Interviewer: What chemical problem does this site pose?

Designer: The target, a bacterial rubrerythrin diiron-binding domain-containing protein, presents a helical surface that mixes aromatic and charged side chains, followed by a tail containing tryptophan and glycines. A binder has to cover the greasy parts without stranding the charges. Every structure and effect here is a computer prediction, not a measurement.

Interviewer: The target sequence is: MNLQKIYEYALQREQEGYQFFKTNADKATHAAAAGVFRKLADEELMHIKYIKNLIESLGDESGTSGALLEGDSWFEDRARKEFLNQTLIESMIPDVSVLRTAYLIEHDLFSFYEMAAAKSDGKAQTAFQQLAKWEQGHEAFFKELHDKVFEEYTQMPWGG

The starting nanobody, numbered sequentially along its chain, is: QVQLVESGGGSVQAGGSLRLSCAASGYTSDDILMAWFRQAPGKGDERVAVILTLTGKTNYADSVKGRFTISQDNAKNTVYLQMNSLKPEDTALYYCASMELSGYRLSPTNWGQGTQVTVSS

Predicted starting complex, target first:
Amino acid sequence: MNLQKIYEYALQREQEGYQFFKTNADKATHAAAAGVFRKLADEELMHIKYIKNLIESLGDESGTSGALLEGDSWFEDRARKEFLNQTLIESMIPDVSVLRTAYLIEHDLFSFYEMAAAKSDGKAQTAFQQLAKWEQGHEAFFKELHDKVFEEYTQMPWGG
Amino acid sequence: QVQLVESGGGSVQAGGSLRLSCAASGYTSDDILMAWFRQAPGKGDERVAVILTLTGKTNYADSVKGRFTISQDNAKNTVYLQMNSLKPEDTALYYCASMELSGYRLSPTNWGQGTQVTVSS
């Protein structure tokens, strides 16, 4: 396994996710929706910093690869769950396809990191497991939001 | 332009089954919200089933849950409503409706003209 190439691939995919969330934060027409996308873009930046540190540690045999960025998002995960309210759901009605794209991106990243963790050991395995855990949380959040927006369609008036 | 054409209506005895089809054309997105509605004589419209075509996620009105199934054939751009264990209360004009989901926009609703279902005792 060439860890540098795998980390560089992961970095590219995280940059794409960051850009997706940032672009949608800029395009969202409702402050609640923009806030959700901006917060997730900030979390993707933390993933990017984390992966850059892993790449840098490959060149350092002193064992500094264990110096992880503080990027544990359990507080952000709790705050994200508190954002799942009716006002946010209603503000995201026109964004349902964006929400689907978001959770597919996160699912793809999760699947990649799970596979990489299964084929690695030591510090690399721990890093991939942590990344997989973060992406699984993001996927779950977006999928739940998407599903709640879909449910809203079953209750709102259709037509003109 | 989006066009919706229903078929498969008809008369059936209570307890019987029918399958309705809604052939769709003119979409520019592959993420479509499709629904079956019905209007019984002297009653307002009821949304009986919804499907999000890209994911297959579905929702049903309580009045039809367990008896009706919405499904799709994306190769034919067609949505179906399988109606089992039909009751006289299911007698209605059934019609489909759709909205395209495209980024930050939800299209206006497109309506079909409907197909009659009559369930006799």

What does Lys57His + Ser107Thr do to the nanobody?

Designer: The pair is predicted to be deleterious. Lys57, in CDR2, lies against the target's Phe150 and forms a salt bridge with Asp147, while Ser107 in CDR3 has no steady partner. Mostly uncharged histidine may give up that bridge, but the model cannot place this variant reliably. The starting design stays.

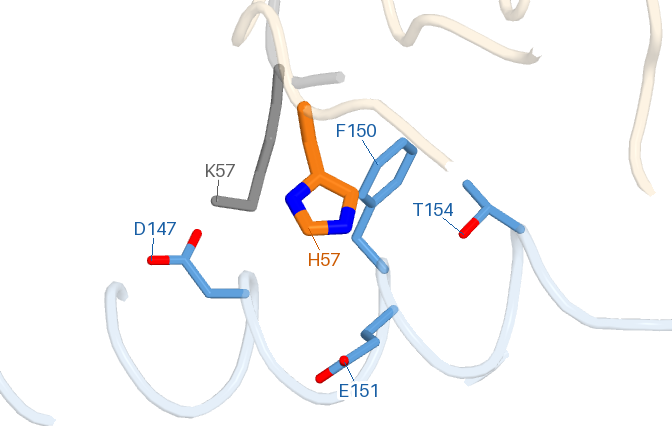
Lys57His is shown near the target's Asp147, Phe150 and Glu151, with the old side chain gray, the new one orange and target residues blue. Dashes in these pictures mark polar contacts in a single prediction; the text follows the consensus of the predictions, so the two can differ.

Interviewer: And Asp30Ser + Ile32Phe?

Designer: It scores below the starting design and is dropped. Neither CDR1 residue touches the target consistently beforehand, and the variant has no dependable pose, so contacts offer no explanation.

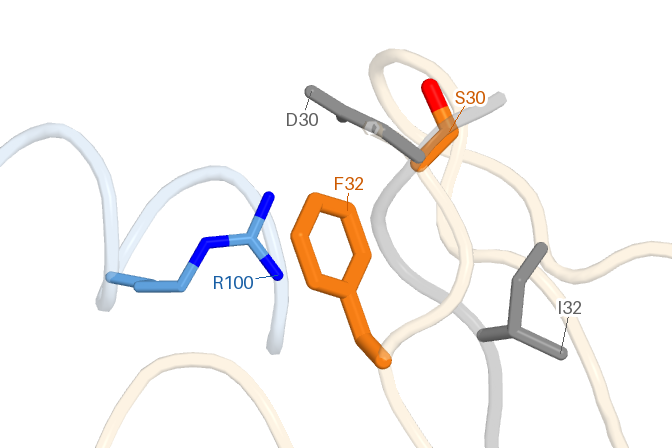
Asp30Ser + Ile32Phe appears beside the target's Arg100.

Interviewer: What about Leu52Ser + Lys57His + Ser107Thr?

Designer: Predicted affinity rises, making this the best design so far. The nanobody shifts. Ser52 still meets the target's Phe150, and His57 lies against Asp147 and Phe150 while hydrogen bonding to Glu151. Thr107 has no steady partner. Elsewhere in CDR2, Leu54 gains the target's Tyr103 and Leu104, and Thr55 gains Lys143, although the nanobody's Leu33 and Ala35 lose Trp158.

Only Leu52Ser separates this from the first variant, so it makes the difference in this background. A smaller side chain probably lets CDR2 settle differently against the helices.

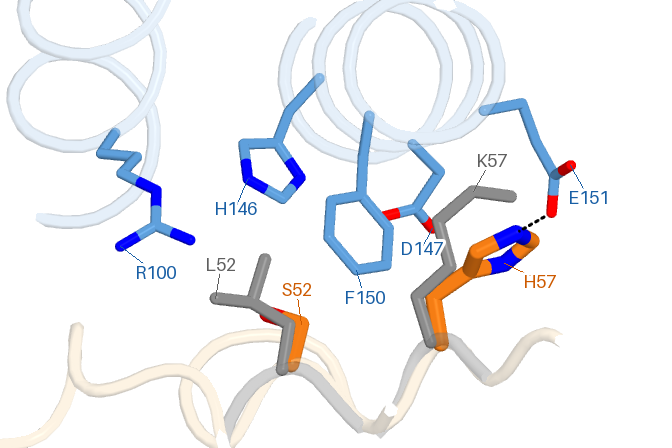
Leu52Ser + Lys57His is shown near the target's Asp147, Phe150 and Glu151, with the old binder laid onto the new pose.

Interviewer: How does Asp31Ala + Val50Gln + Tyr104Asn fare?

Designer: It comes out far behind in the prediction, with no trustworthy pose. The nanobody's Asp31 has no regular contact, but Val50 rests on the target's Phe150, and Tyr104 on Ile93 and Met156. Putting polar amides at both hydrophobic contacts may be the cost.

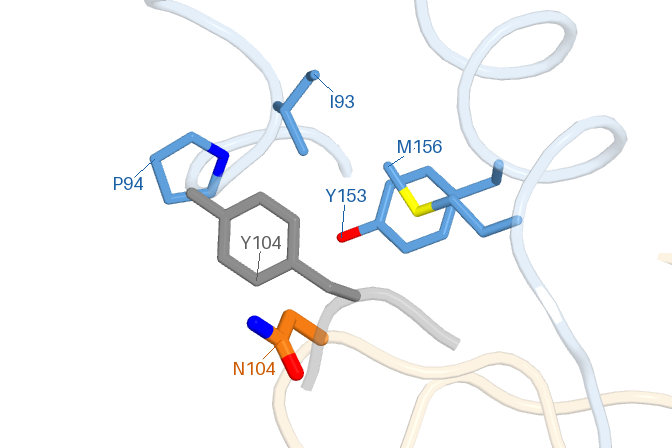
Tyr104Asn is shown near the target's Ile93 and Met156, with the variant laid onto the earlier design's pose.

Interviewer: What happens with Leu33Ile + Leu101Thr + Leu106Lys?

Designer: The variant is much less likely to bind, by the model. Ile33 adds the target's Tyr153 and Trp158 to its Phe150 contact, and Lys106 settles against Tyr153 and Met156, where leucine only brushed the surface. However, the nanobody's Leu101 sits on the target's Val96 and Tyr153, whereas Thr101 merely grazes Ser97 and Tyr153. Losing that hydrophobic contact may outweigh the gains, though no change is isolated.

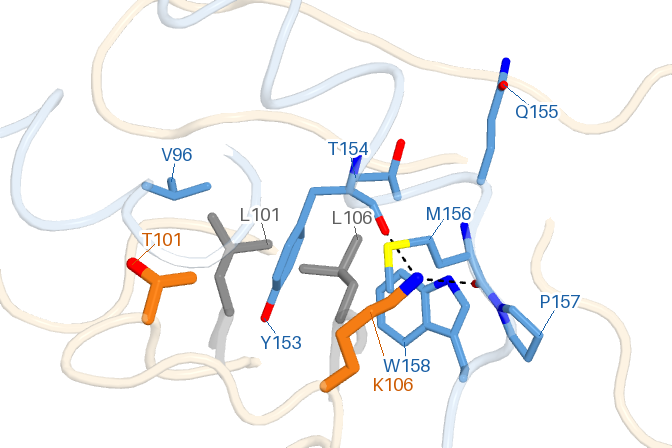
Leu101Thr + Leu106Lys is drawn with the target's Val96, Tyr153 and Met156.

Interviewer: And Leu33Ala + Thr58Ala + Leu101Val?

Designer: This set is predicted to be beneficial, and all three changes carry forward. Ala33 keeps the target's Phe150, Ala58 skims Glu151 as threonine does, and Val101 keeps Tyr153 but loses Val96. The nanobody's Val50 also loses Phe150. The contacts don't explain the gain, though valine, unlike the similarly shaped threonine, keeps position 101 nonpolar.

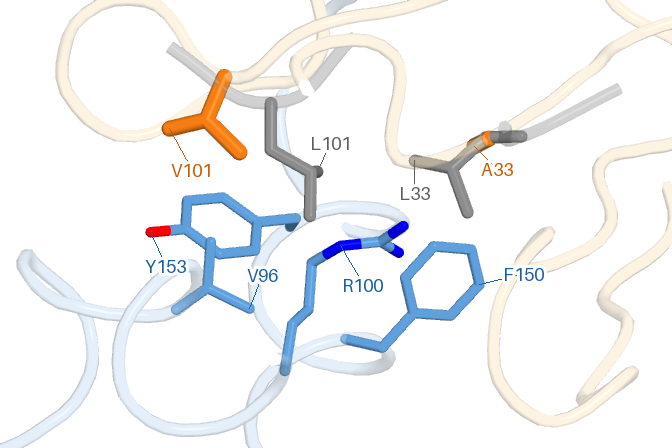
Leu33Ala + Leu101Val is drawn with the target's Val96, Phe150 and Tyr153.

Interviewer: What does Ile32Phe + Pro108Val do?

Designer: It scores above the best design so far and replaces it. Ile32 by now touches the target's Phe150, and the larger Phe32 also reaches Val96 and Arg100. In CDR3, Pro108 rests on the target's Trp158, while Val108 instead makes a backbone-to-backbone hydrogen bond with Gly159. The nanobody's Val50 regains Phe150.

The ring plausibly covers more surface, and replacing proline frees a backbone NH. Either could help. Phe32 also appears in an earlier losing variant, so its value may depend on its neighbours.

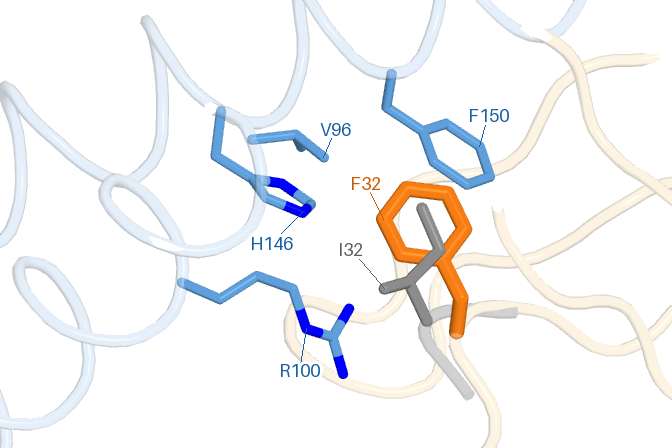
Ile32Phe is shown among the target's Val96, Arg100 and Phe150.

Interviewer: How about Asp30Gln + His57Arg + Leu106Thr?

Designer: Predicted affinity falls sharply. Arg57 turns the hydrogen bond with the target's Glu151 into a salt bridge, and Gln30 loses a faint touch on Arg100. Thr106 keeps Tyr153 but lacks the backbone bond that Leu106 now makes to Gly159. The nanobody's Thr107 and Val108 also lose Gly159, and Ala33 loses Phe150. The new charge pair apparently cannot make up for a loosened tail.

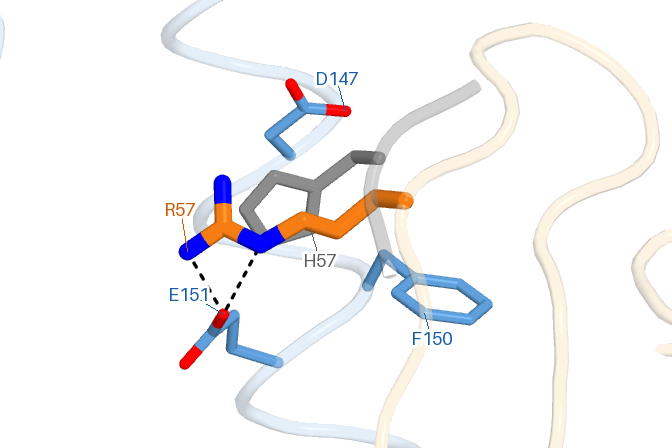
His57Arg is shown beside the target's Asp147, Phe150 and Glu151.

Interviewer: And Thr55Ser + Arg105Leu + Leu106Ile?

Designer: That is predicted to be strongly deleterious. Ser55 keeps the hydrogen bond to the target's Asp147 and the contact with Lys143, but without threonine's methyl it loses Tyr103 and His146. Leu105, like the arginine, makes only glancing contact. Ile106 just skims the target, and the nanobody's residues 106 to 108 all lose their hold on Gly159, despite a new bond from Gly103 to the target's Tyr153. Either weakened region could be responsible.

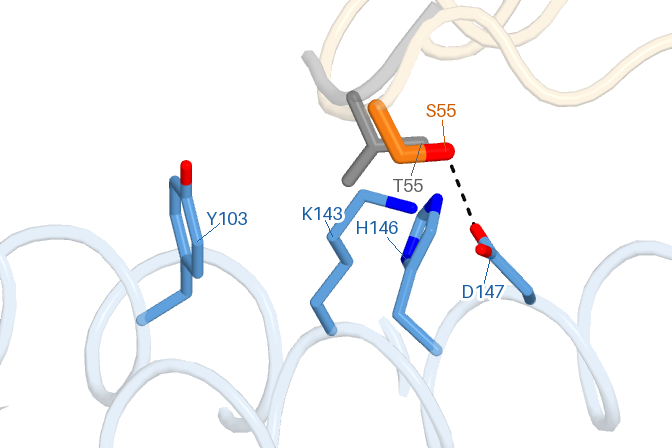
Thr55Ser is drawn with the target's Tyr103, Lys143, His146 and Asp147.

Interviewer: What of Phe32Tyr + Val101Ile?

Designer: The pair is predicted to be neutral, so it isn't kept. Tyr32 holds the target's Val96 and Phe150, trading Arg100 for His146. Ile101 touches Val96 and Tyr153, as valine does in the current design. Preserving the ring and the branched hydrophobe seems sufficient.

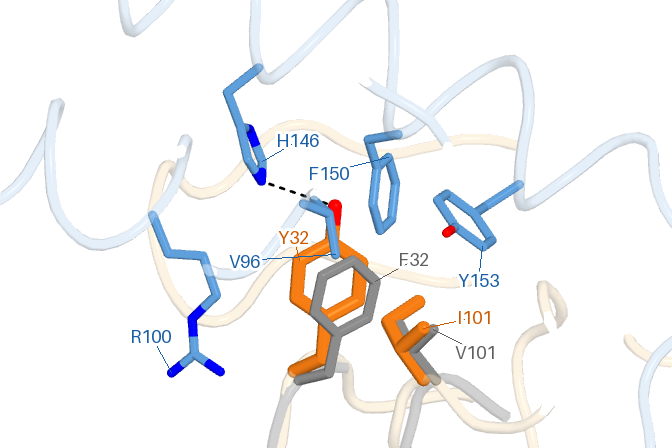
Phe32Tyr + Val101Ile is shown near the target's Val96, His146, Phe150 and Tyr153.

Interviewer: How does Ser52Gly + Leu54Met + Asn59Arg compare?

Designer: It scores far below the best design so far. Gly52 nearly loses the target's Phe150, and Met54 keeps Arg100 and Tyr103 but swaps Leu104 for His146. Where Asn59 simply touches the target's Thr154, arginine hydrogen bonds to it and forms a salt bridge with Glu151. Yet the nanobody's Ala33 loses Phe150, and Thr107 and Val108 lose Gly159. Again, added polar bonds seem not to compensate for losses elsewhere.

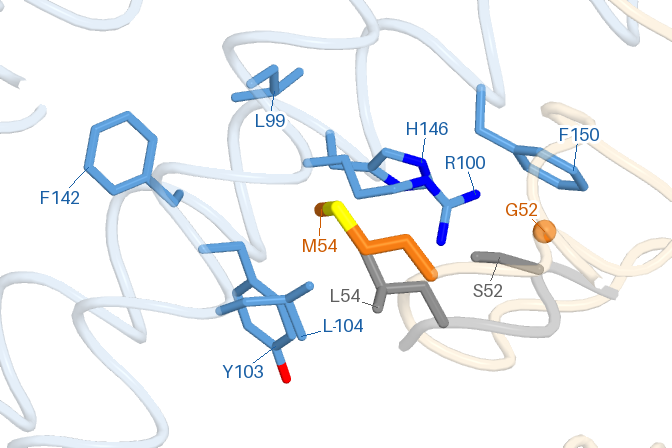
Ser52Gly + Leu54Met is drawn with the target's Arg100, Tyr103, Leu104, His146 and Phe150.

Interviewer: And Ser52Phe + Thr107Tyr?

Designer: By the model, binding becomes far less likely. Ser52 sits against the target's Phe150 and Thr107 against Gly159, and two large rings may crowd those spots. That fits the benefit of shrinking Leu52, but the variant's pose is too uncertain to confirm it.

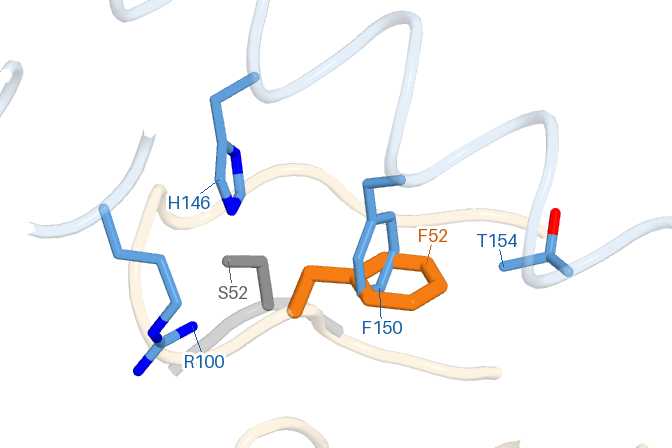
Ser52Phe is shown near the target's His146 and Phe150, with the variant laid onto the earlier design's pose.

Interviewer: What does Ile51Asp + Leu54Gln + Asn59Leu do?

Designer: Predicted affinity drops steeply, and no reliable pose emerges. Gln54 makes polar a side chain that covers the target's Arg100, Tyr103 and Leu104, while Leu59 replaces the amide beside Thr154. The nanobody's Ile51 only grazes Phe150, but this position usually faces the nanobody's core, where a charge could disturb the fold.

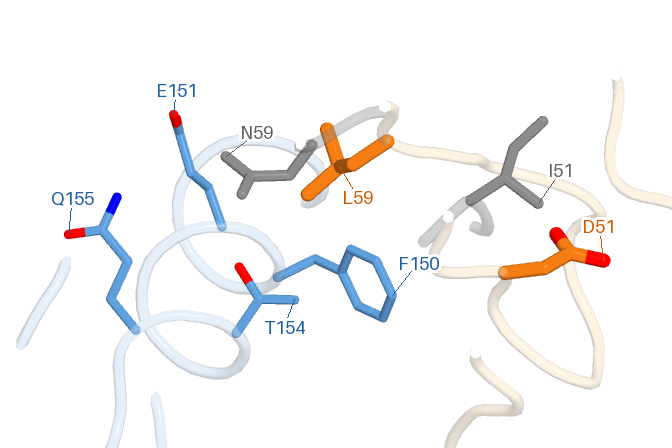
Ile51Asp + Asn59Leu appears near the target's Phe150, Glu151 and Thr154.

Interviewer: What about Thr55Ala + Leu106Ala?

Designer: This variant lands far behind in the prediction. Ala55 has no hydroxyl to offer the target's Asp147, and Ala106 has little of the leucine surface that meets Tyr153. Both losses are plausible causes, but the model gives no dependable structure.

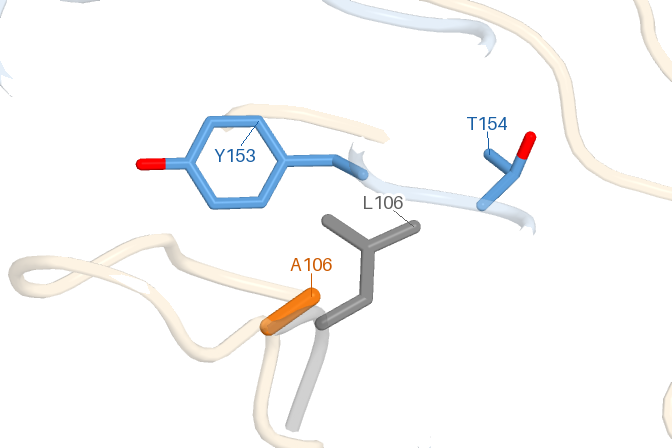
Leu106Ala is shown beside the target's Tyr153 and Thr154.

Interviewer: And Phe32Ser + Val108Pro?

Designer: The pair is predicted to be highly deleterious. Serine removes the ring that spans the target's Val96, Arg100 and Phe150, and proline removes a backbone NH where Val108 bonds to Gly159. With the pose uncertain, their shares remain unknown.

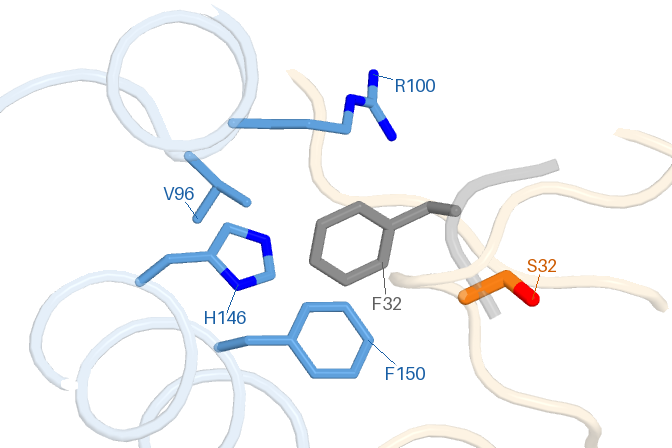
Phe32Ser is drawn with the target's Val96, Arg100 and Phe150.

Interviewer: How does His57Trp + Thr107His do?

Designer: It comes out about level in the prediction and isn't adopted. Trp57 covers the target's Asp147, Phe150 and Glu151 without histidine's hydrogen bond, and His107 keeps Gly159. The nanobody's Val50 loses Phe150, and Asn59 loses Thr154. The bond to Glu151 seems dispensable, perhaps because the broader ring compensates.

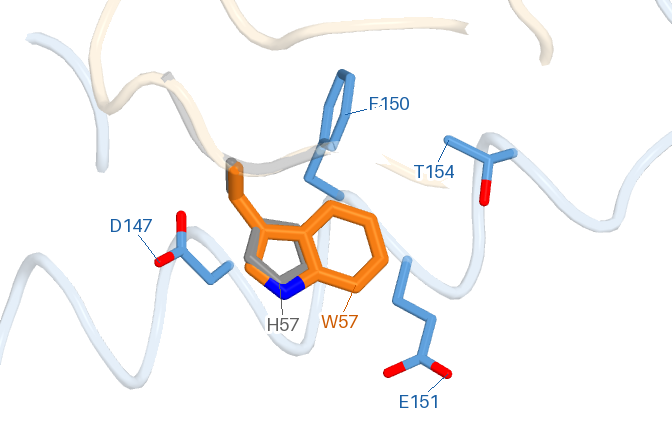
His57Trp is shown beside the target's Asp147, Phe150 and Glu151.

Interviewer: And Phe32Tyr + Leu106Ile?

Designer: Predicted affinity is essentially unchanged, so the best design so far stays. Tyr32 trades the target's Arg100 for His146 and Tyr153. Ile106 moves from Tyr153 to Trp158 and keeps the backbone bond to Gly159. Isoleucine is tolerated here, which suggests it is not solely to blame for the earlier loss with Thr55Ser + Arg105Leu.

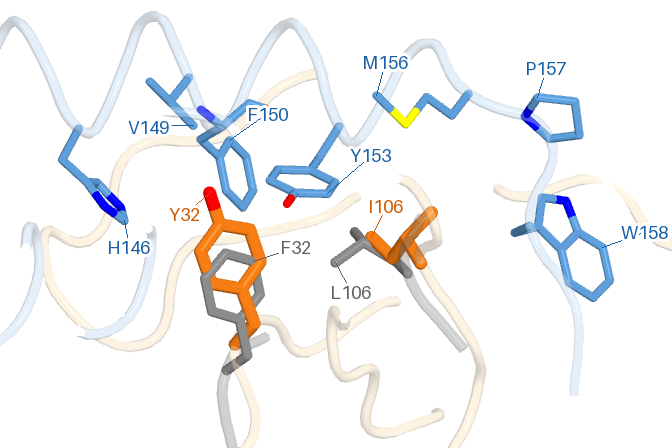
Phe32Tyr + Leu106Ile is drawn with the target's His146, Phe150, Tyr153 and Trp158.

Interviewer: Which design is best overall?

Designer: The one carrying Ile32Phe + Leu33Ala + Leu52Ser + Lys57His + Thr58Ala + Leu101Val + Ser107Thr + Pro108Val. It scores far above the start, with a confidently predicted interface, though real binding is unknown. Its sequence is: QVQLVESGGGSVQAGGSLRLSCAASGYTSDDFAMAWFRQAPGKGDERVAVISTLTGHANYADSVKGRFTISQDNAKNTVYLQMNSLKPEDTALYYCASMEVSGYRLTVTNWGQGTQVTVSS

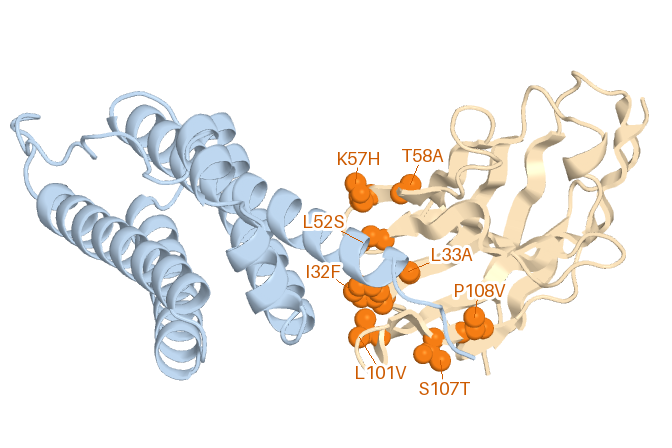
The whole final complex shows the target in pale blue, the binder in pale orange and the side chains that differ from the start as orange spheres.

Interviewer: What does this target want from a binder?

Designer: The predictions favor surrounding the target's Phe150 with an aromatic ring at nanobody position 32, small side chains at 33 and 52, valine at 50 and a ring at 57. They favor Leu54 against the target's Tyr103 and Leu104, Thr55 bonding to Asp147, and a branched hydrophobe at 101 against Val96 and Tyr153. At the target's tail, they favor framework Phe37 and Trp111 against Trp158, leucine or isoleucine at 106, and backbone bonds from 106 and 108 to Gly159.

Most changes come in groups, so the cautions are inferences. The predictions argue against bulk or glycine at 52, proline at 108, polar replacements at hydrophobic contacts, and salt bridges gained while the hold on the tail is lost.